A glutamate projects from a strand of the bacterial enzyme 3-oxoacyl-[acyl-carrier-protein] synthase 2, the target here. In the starting model, an 80-residue minibinder lays strands of its own along this stretch. All structures and effects described come from computation, and none has been measured in an experiment.

Target sequence: MSTRNDDPQTASRPWDRDRDGFVLAEGAGVVVLEEYEHAMARGARIYCELVGFGMSADAFHMTAPCEDGEGAARCMLNALRNAGLNVDQVQYVNAHGTSTPLGDKAETTAVKRAFGEHAYRLVVNSTKSMTGHLLGAAGGIEALFTVLAIHHQISPPTINIFNQDESCDLDYCANEARQLDIDVGISNSFGFGGTNATVAFRRI

Starting binder: RRVVISDGGLEDIDTFTPHVEPNPLDEDALILFLIRRPDPDDEDGDPHGIVAAVVPRFDPDDPAAVEAAADRLRELVRRQ

Predicted starting complex, target first:
């Protein structure tokens, strides 16, 4: 957990080289899932489609993070397979991105492992840079931000990237929101015990 | 079969059935669902709508605790 209690605005800084842990926050995220024909029949406003879900567990050690990103990569690939999607169809990743030294590096490694060369064409964003880590609520709020990113065709920024870590060499949408053509976005939630989940959404 | 994220249409949310799952990513939280079914007698029927939220842990085996959490979520949704 971050020790920058005297500078809370900048304590959450995923992929910055001076990051020292996650920032604890409180809140809840609520999403409404609706069957498509029911939504169409009532003339609903539809934000996007939920197309896939994947899970994995890191197999080797309950207390040590998997630095090669294998479990997290498999989680993302499981979600895309469940959705019937190829990796090159994804534009946006709402990353777990908790601002921990090992976690953020491992997630970069996992994205490269899952997406190969396409990883360098992704936008990989952590909304925890703005909200902090909401612990049990984080998955819901991050899914909501992913839905809104697709609906508005904008990546939120990853703020507080002052000196980007050289080992984290992807496009993190540093510091400013960016218009982005998003057909498919995914949202990652990686647990401390190595339980991983990814949700895939598609523009409708 | 297709599932979308929508603006709600939840006037009948009081009739939705609560369902609780553990949160595999945080043992101090639960995933609370409120499920609209087209036929309340068909538990296996596809739901027409689901409200999902991650909520602080409560005793999922206590029906009163489940209903209290469901009522809080219903109220939260109505305020949106």
């Amino acid at each position: 957990m971050s020790t920058r209690n005297d500078d809370p605005q900048t304590a959450s800084r995923p992929w910055d080289r001076d990051r020292d842990g996650f920032v604890l926050a409180e809140g809840a995220g609520v999403v409404v899932l609706e069957e498509y024909e029911h939504a169409m029949a009532r003339g609903a406003r539809i934000y996007c489609e939920l197309v896939g879900f994947g899970m994995s567990a890191d197999a080797f050690h309950m207390t040590a993070p998997c630095e090669d990103g294998e479990g997290a990569a498999r989680c993302m690939l499981n979600a895309l397979r469940n959705a019937g999607l190829n990796v090159d169809q994804v534009q946006y990743v709402n990353a777990h991105g908790t601002s921990t030294p090992l976690g953020d590096k491992a997630e970069t490694t996992a994205v490269k492992r899952a997406f190969g060369e396409h990883a360098y064409r992704l936008v990989v964003n952590s909304t925890k840079s703005m909200t902090g880590h909401l612990l049990g609520a984080a998955g819901g709020i991050e899914a909501l931000f992913t839905v809104l990113a697709i609906h508005h065709q904008i990546s939120p920024p990853t703020i507080n990237i002052f000196n980007q870590d050289e080992s984290c060499d992807l496009d993190y949408c540093a510091n400013e929101a960016r218009q982005l053509d998003i057909d498919v976005g995914i949202s990652n939630s990686f647990g401390f015990g190595g339980t991983n989940a990814t949700v895939a959404f598609r523009r409708i | 079969r297709r599932v979308v994220i929508s603006d709600g249409g939840l006037e009948d949310i009081d009739t939705f059935t609560p369902h609780v799952e553990p949160n595999p990513l945080d043992e101090d939280a639960l995933i609370l669902f409120l499920i609209r079914r087209p036929d309340p007698d068909d538990e296996d029927g596809d739901p027409h709508g689901i409200v999902a939220a991650v909520v602080p842990r409560f005793d999922p085996d206590d029906p009163a605790a489940v209903e209290a959490a469901a009522d809080r979520l219903r109220e939260l949704v109505r305020r949106q």

Each round mutates the binder and compares the result with the parent sequence, the best design up to that point.

## Round 1

What's the likely effect of Val3Ile + Ser6Ile + Val54Phe? Likely a loss in binding, so the parent stays.

In the parent, strand residues Val3 and Val54 pack on the target's Leu33 and Leu50, and on its Gly136 and Ala137, respectively. Ser6 hydrogen-bonds to the glutamate, target Glu34. The variant cannot be placed reliably. Losing the hydroxyl or adding bulk could be responsible.

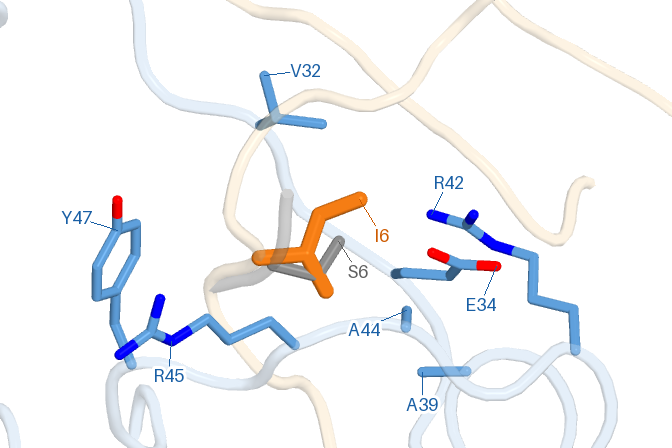
Ser6Ile near target Val32, Glu34 and Arg42, with the old side chain gray, the new one orange and target residues blue. Dashes in these pictures mark polar contacts in a single prediction; only those that persist from model to model count as bonds in the text.

## Round 2

Is the Gly49Arg variant better, worse or the same as the parent sequence? Far better, by prediction, and it becomes the parent.

Gly49, in a binder strand, only grazes target Leu33 and Glu34. Arginine packs on target Glu34 and His38 and forms a salt bridge with Glu34. Filling this space apparently outweighs the nearby positive charge of target Arg42. Meanwhile, binder Asp7 gives up its salt bridge with Arg42 and gains a hydrogen bond to target Tyr47.

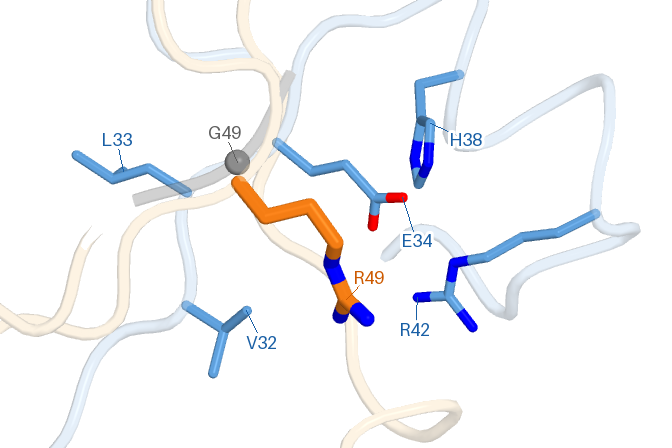
Gly49Arg beside target Glu34, His38 and Arg42.

## Round 3

What happens to binding if we go with Ala29Leu + Pro47Val? It is predicted to get much weaker, and both mutations are dropped.

Strand residue Ala29 brushes target Gly136, and loop residue Pro47 brushes target Glu35. No trustworthy complex emerges for the variant. Such faint contacts explain little, though leucine may be too long or the loop may need proline's rigidity.

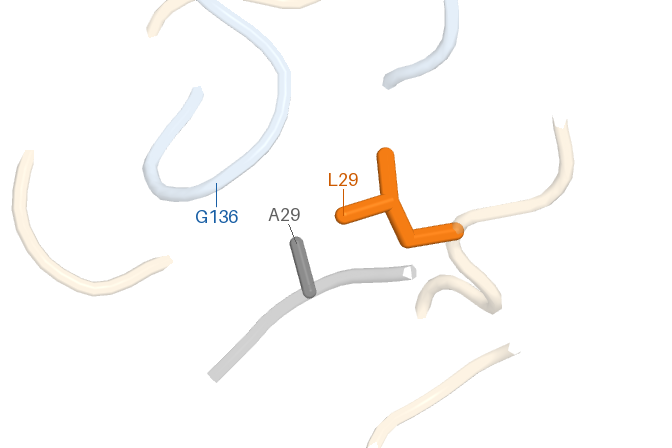
Ala29Leu near target Gly136, with the variant laid onto the earlier design's pose.

## Round 4

What's the likely effect of Asp26Ser + Leu76Ala? Likely no real change in binding, so the parent stays.

Asp26, in a loop, and Leu76, in the helix, hardly reach target Gly136 and Val30, respectively. Neither replacement keeps a steady contact, which suggests both positions lie at the margin of the interface.

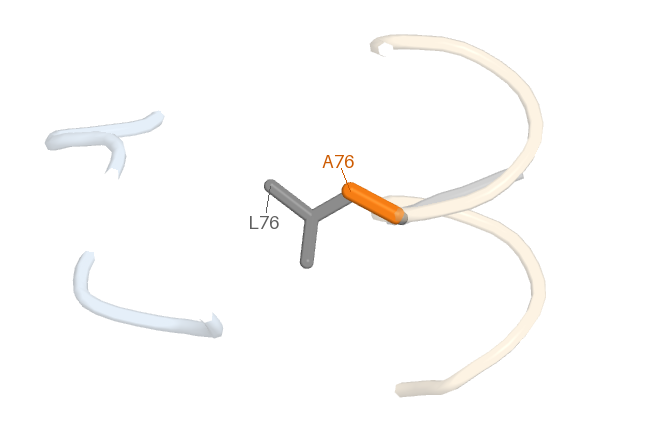
Leu76Ala, with the old binder laid onto the new pose and no target residue close enough to draw.

## Round 5

How does Gly9Met + Ala29Asn + Ala53Val compare with the parent sequence? It is predicted to be far worse and is set aside.

Before and after, loop position 9 skims target Arg42, position 29 skims target Gly136, and strand position 53 packs on target Val30. These contacts don't explain the drop. Binder Asp7 does shift away from target Tyr47, perhaps because replacing the flexible Gly9 reshapes their shared loop.

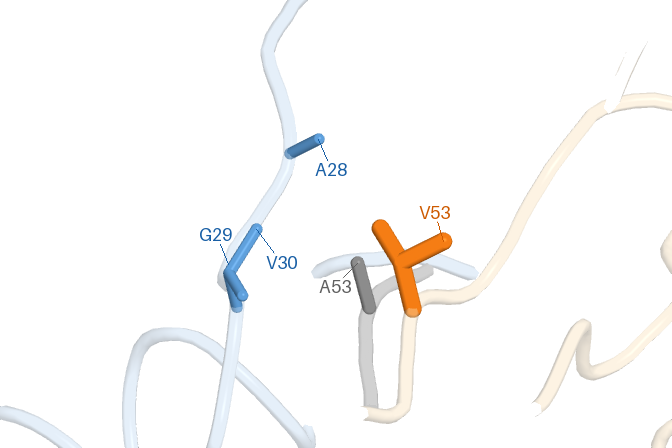
Ala53Val beside target Ala28, Gly29 and Val30.

## Round 6

What happens to binding with Val3Ile alone? It is predicted to stay roughly unchanged, and the parent is kept.

Both residues pack on target Leu33 and make a backbone hydrogen bond with target Leu50. Both are branched, hydrophobic and suited to strands, so the extra carbon seems easily accommodated.

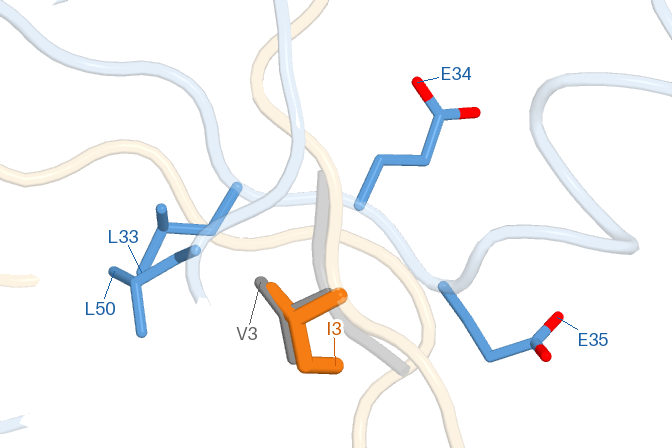
Val3Ile beside target Leu33 and Leu50.

## Round 7

What's the likely effect of Ser6Thr? Likely no real change in binding, so it is not adopted.

Threonine keeps serine's hydrogen bond to target Glu34 and its backbone pairing with target Val32, and adds packing on target Glu34, Ala44 and Ile46. Next door, binder Asp7 loses a backbone hydrogen bond with target Arg45, which may offset the gain.

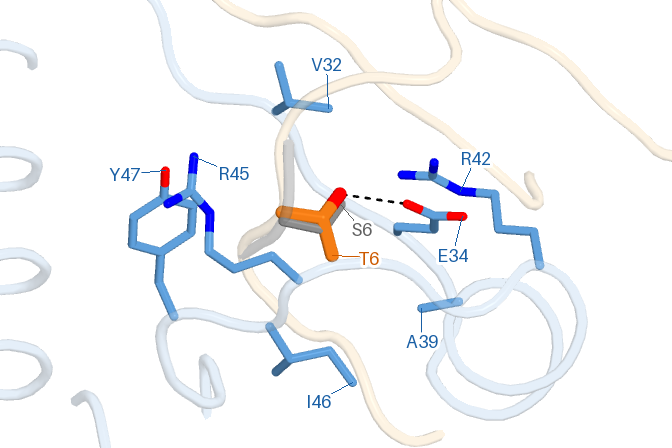
Ser6Thr among target Val32, Glu34 and Ile46.

## Round 8

Is Ser6Thr + Ala29Val better, worse or the same as the parent sequence? Better, in the prediction, and both mutations are carried forward.

Thr6 makes the same contacts as in round 7. Val29 now packs on target Gly136, which alanine scarcely reached, and binder Leu25 gains packing on target Gly191. Since Ser6Thr alone was neutral, the benefit probably comes from valine or from the pairing. A compact hydrophobic group can sit close against a glycine's exposed backbone.

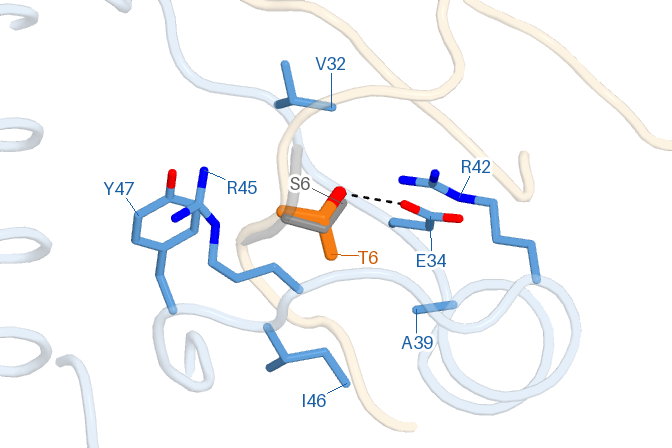
Ser6Thr with target Val32, Glu34 and Ile46 around it.

## Round 9

What happens to binding if we go with Thr6Lys? It is expected to weaken greatly, so threonine stays.

Thr6 hydrogen-bonds to target Glu34 while tucking against target Ala44 and Ile46. With lysine, the model finds no dependable placement. Lysine could in principle pair with glutamate, but it is probably too long for this niche, and target Arg42 and Arg45 may repel it.

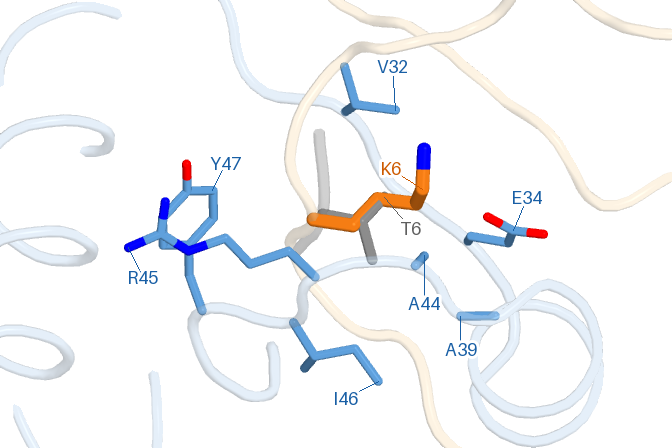
Thr6Lys near target Glu34, Ala44, Arg45 and Ile46.

## Round 10

What's the likely effect of Arg2Ala + Thr6Ile + Gln80Ala? Likely a large loss in binding, and none is kept.

Near the binder's N-terminus, Ala2 retains backbone pairing with target Tyr36 but loses arginine's packing there and its salt bridge with target Glu49. Ile6 packs on target Val32 and Glu34, but has no hydroxyl to bond with Glu34. At the C-terminus, Ala80 loses glutamine's packing on target Val23 and Leu24. Any of these losses could contribute.

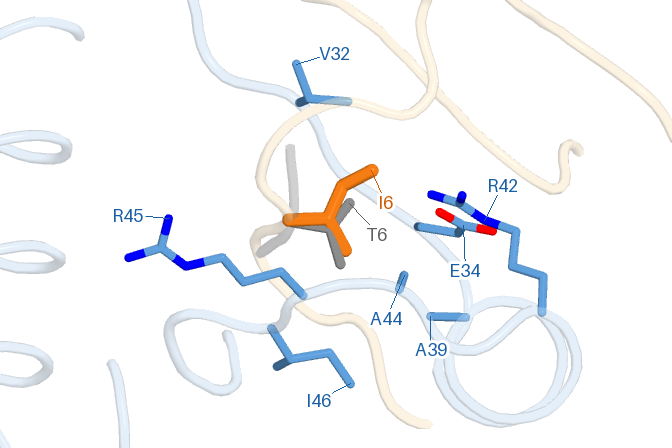
Thr6Ile among target Val32, Glu34, Ala44 and Ile46.

## Round 11

Where does Arg2Gln + Ile50Met stand against the parent sequence? It is predicted to be worse, so the parent stays.

Gln2 still packs on target Tyr36, but offers target Glu49 a neutral hydrogen bond in place of a salt bridge. In the binder's strand, Met50 keeps the backbone bond with target Leu33 and adds packing on it. The lost charge is a plausible cause, though methionine may also support the strand less well than isoleucine.

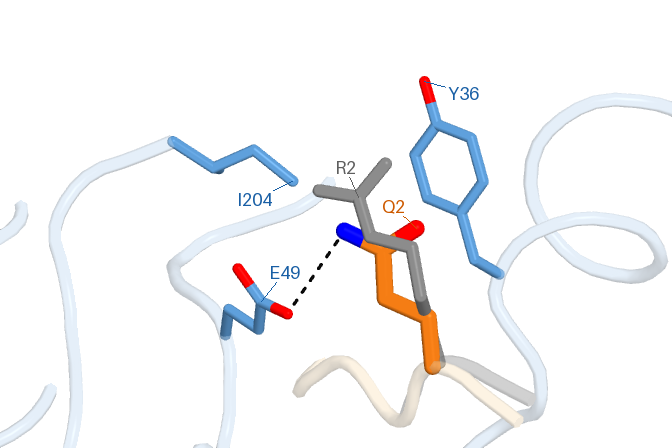
Arg2Gln beside target Tyr36, Glu49 and Ile204.

## Round 12

What happens to binding with Asp7Asn + Val29Arg + Arg49Gly? It is predicted to fall sharply, and all three are discarded.

In the parent, Asp7 forms a salt bridge with target Arg45, Val29 rests on target Gly136, and Arg49 engages target Glu34 and His38. The variant has no reliable bound arrangement. It removes two charge pairs and puts a long, charged group at a small packing site, so no one mutation can be blamed.

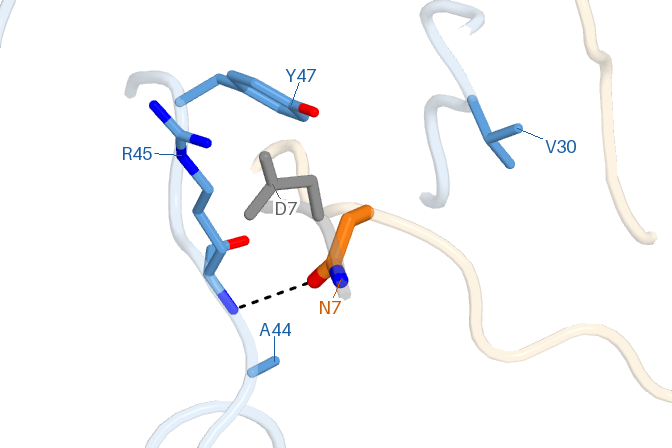
Asp7Asn near target Arg45 and Tyr47.

## Round 13

What's the likely effect of Arg49Gly by itself? Likely a large loss in binding, so arginine stays.

Glycine gives up the salt bridge with target Glu34 and the packing on target Glu34 and His38, leaving only a glancing touch. Binder Asp7 also loses its hydrogen bond to target Tyr47. This mirrors round 2 and suggests that Arg49 both fills space and helps position the Asp7 loop.

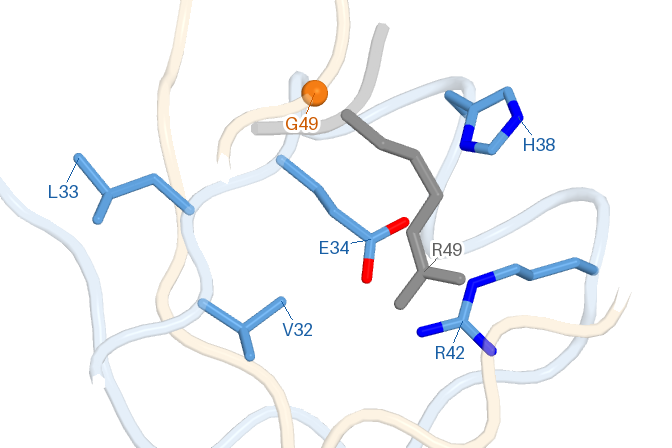
Arg49Gly beside target Glu34, His38 and Arg42.

## Round 14

Is Ile5Arg + Val51Leu better, worse or the same as the parent sequence? Far worse, as modelled, and neither is kept.

Ile5 sits in a largely hydrophobic pocket formed by target Val31, Leu33, Tyr47, Cys48, Val147 and Phe201. Strand residue Val51 only grazes target Val30 to Val32. The variant yields no credible complex. Burying a charge in that pocket is the likelier problem, although leucine's part is not isolated.

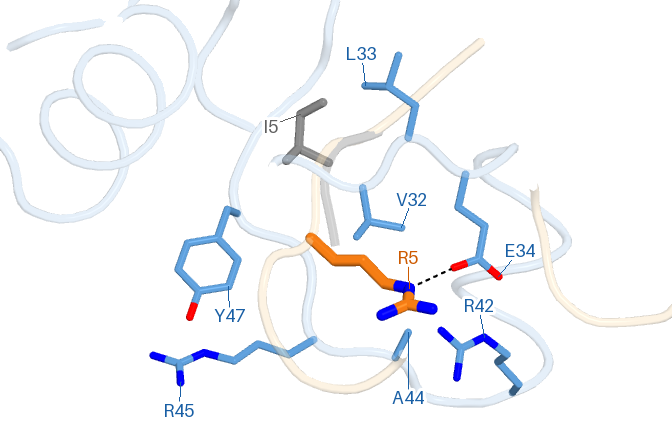
Ile5Arg near target Val32, Leu33 and Tyr47.

## Round 15

What happens to binding if we go with His48Tyr + Val51Leu + Val77Tyr? It is predicted to get much weaker, so the parent stays.

Strand residue His48 pairs its backbone with target Glu35 and packs on target His38. Val51 and the helix residue Val77 have only faint contacts around target Val30. The variant's position is unresolved. Three larger side chains may crowd the interface or the binder's own fold.

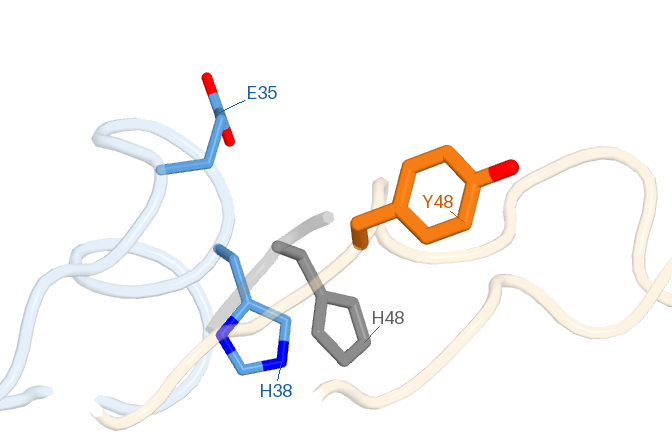
His48Tyr near target Glu35 and His38, with the variant laid onto the earlier design's pose.

## Round 16

What's the likely effect of Leu10Lys? Likely a large loss in binding, and leucine is retained.

Loop residue Leu10 only brushes target Val32, and lysine makes no lasting contact, too small a change to explain the drop. However, binder Asp7 and Gly8 lose their backbone hydrogen bonds to target Arg42, and Asp7 loses its hydrogen bond to target Tyr47. Leucine may therefore help hold this loop in shape.

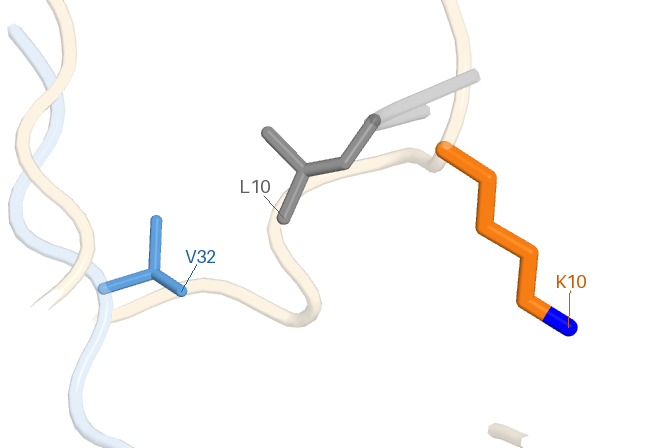
Leu10Lys near target Val32.

## Round 17

How does Asp7Asn alone compare with the parent sequence? It is predicted to be worse, so aspartate stays.

Asparagine keeps the backbone hydrogen bond to target Arg42 and the packing on target Tyr47. It loses the salt bridge with target Arg45 and the hydrogen bond to Tyr47. The two side chains are nearly the same shape, which points to the value of negative charge beside these arginines.

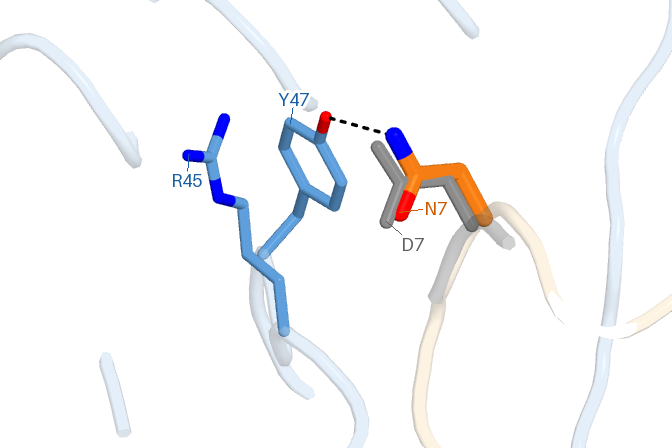
Asp7Asn beside target Arg45 and Tyr47.

## Round 18

What happens to binding with Val3Ile + Arg36Gln + Ala52Leu? It is predicted to improve, and all three are carried forward.

All three sit in binder strands. Ile3 packs on target Leu50 as well as Leu33. Gln36 grazes target His38, where arginine had no steady contact. Leu52 keeps alanine's backbone bond with target Val31 and adds packing on Val31 and target Leu33. Fuller hydrophobic packing is a plausible explanation, but Val3Ile was neutral on an earlier parent and the other two are untested alone. The gain comes even though binder Arg49 loses its salt bridge with target Glu34.

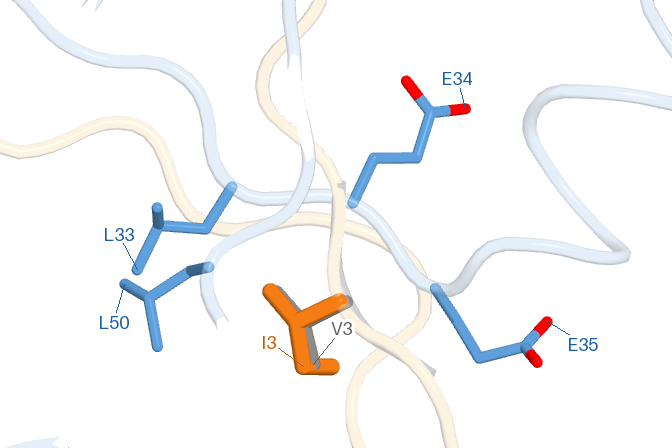
Val3Ile with target Leu33 and Leu50 alongside.

## What this target wants

The best design carries Val3Ile + Ser6Thr + Ala29Val + Arg36Gln + Gly49Arg + Ala52Leu. Its interface is modelled with confidence, and it is predicted to bind far better than the start.

Final binder: RRIVITDGGLEDIDTFTPHVEPNPLDEDVLILFLIQRPDPDDEDGDPHRIVLAVVPRFDPDDPAAVEAAADRLRELVRRQ

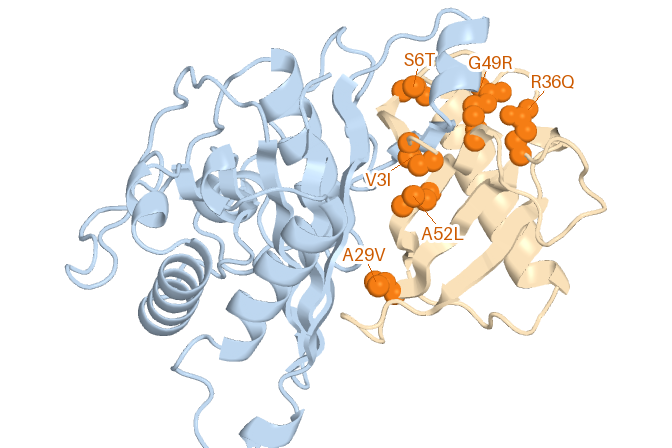
The whole final complex, with the target pale blue, the binder pale orange and side chains that differ from the start as orange spheres.

The predictions favor a binder that pairs backbones with the target through positions 2 to 6 and 48, 50 and 52. Hydrophobic side chains suit this core: valine or isoleucine at 3, valine at 4, isoleucine at 5 and, on less direct evidence, leucine at 52. Valine at 29 appears to suit target Gly136.

Around the core, the models favor a small hydroxyl at binder position 6 for target Glu34, aspartate at 7 for target Arg45 and Tyr47, and probably arginine at 2 for target Glu49. Arginine at 49 gives the clearest predicted gain, and its packing on target Glu34 and His38 persists even when its salt bridge does not.

The predictions argue against lysine at binder position 6 or 10, glycine at 49 and asparagine at 7. Arginine at 5, isoleucine at 6 and leucine, asparagine or arginine at 29 also fare poorly, though each was tried only alongside other mutations.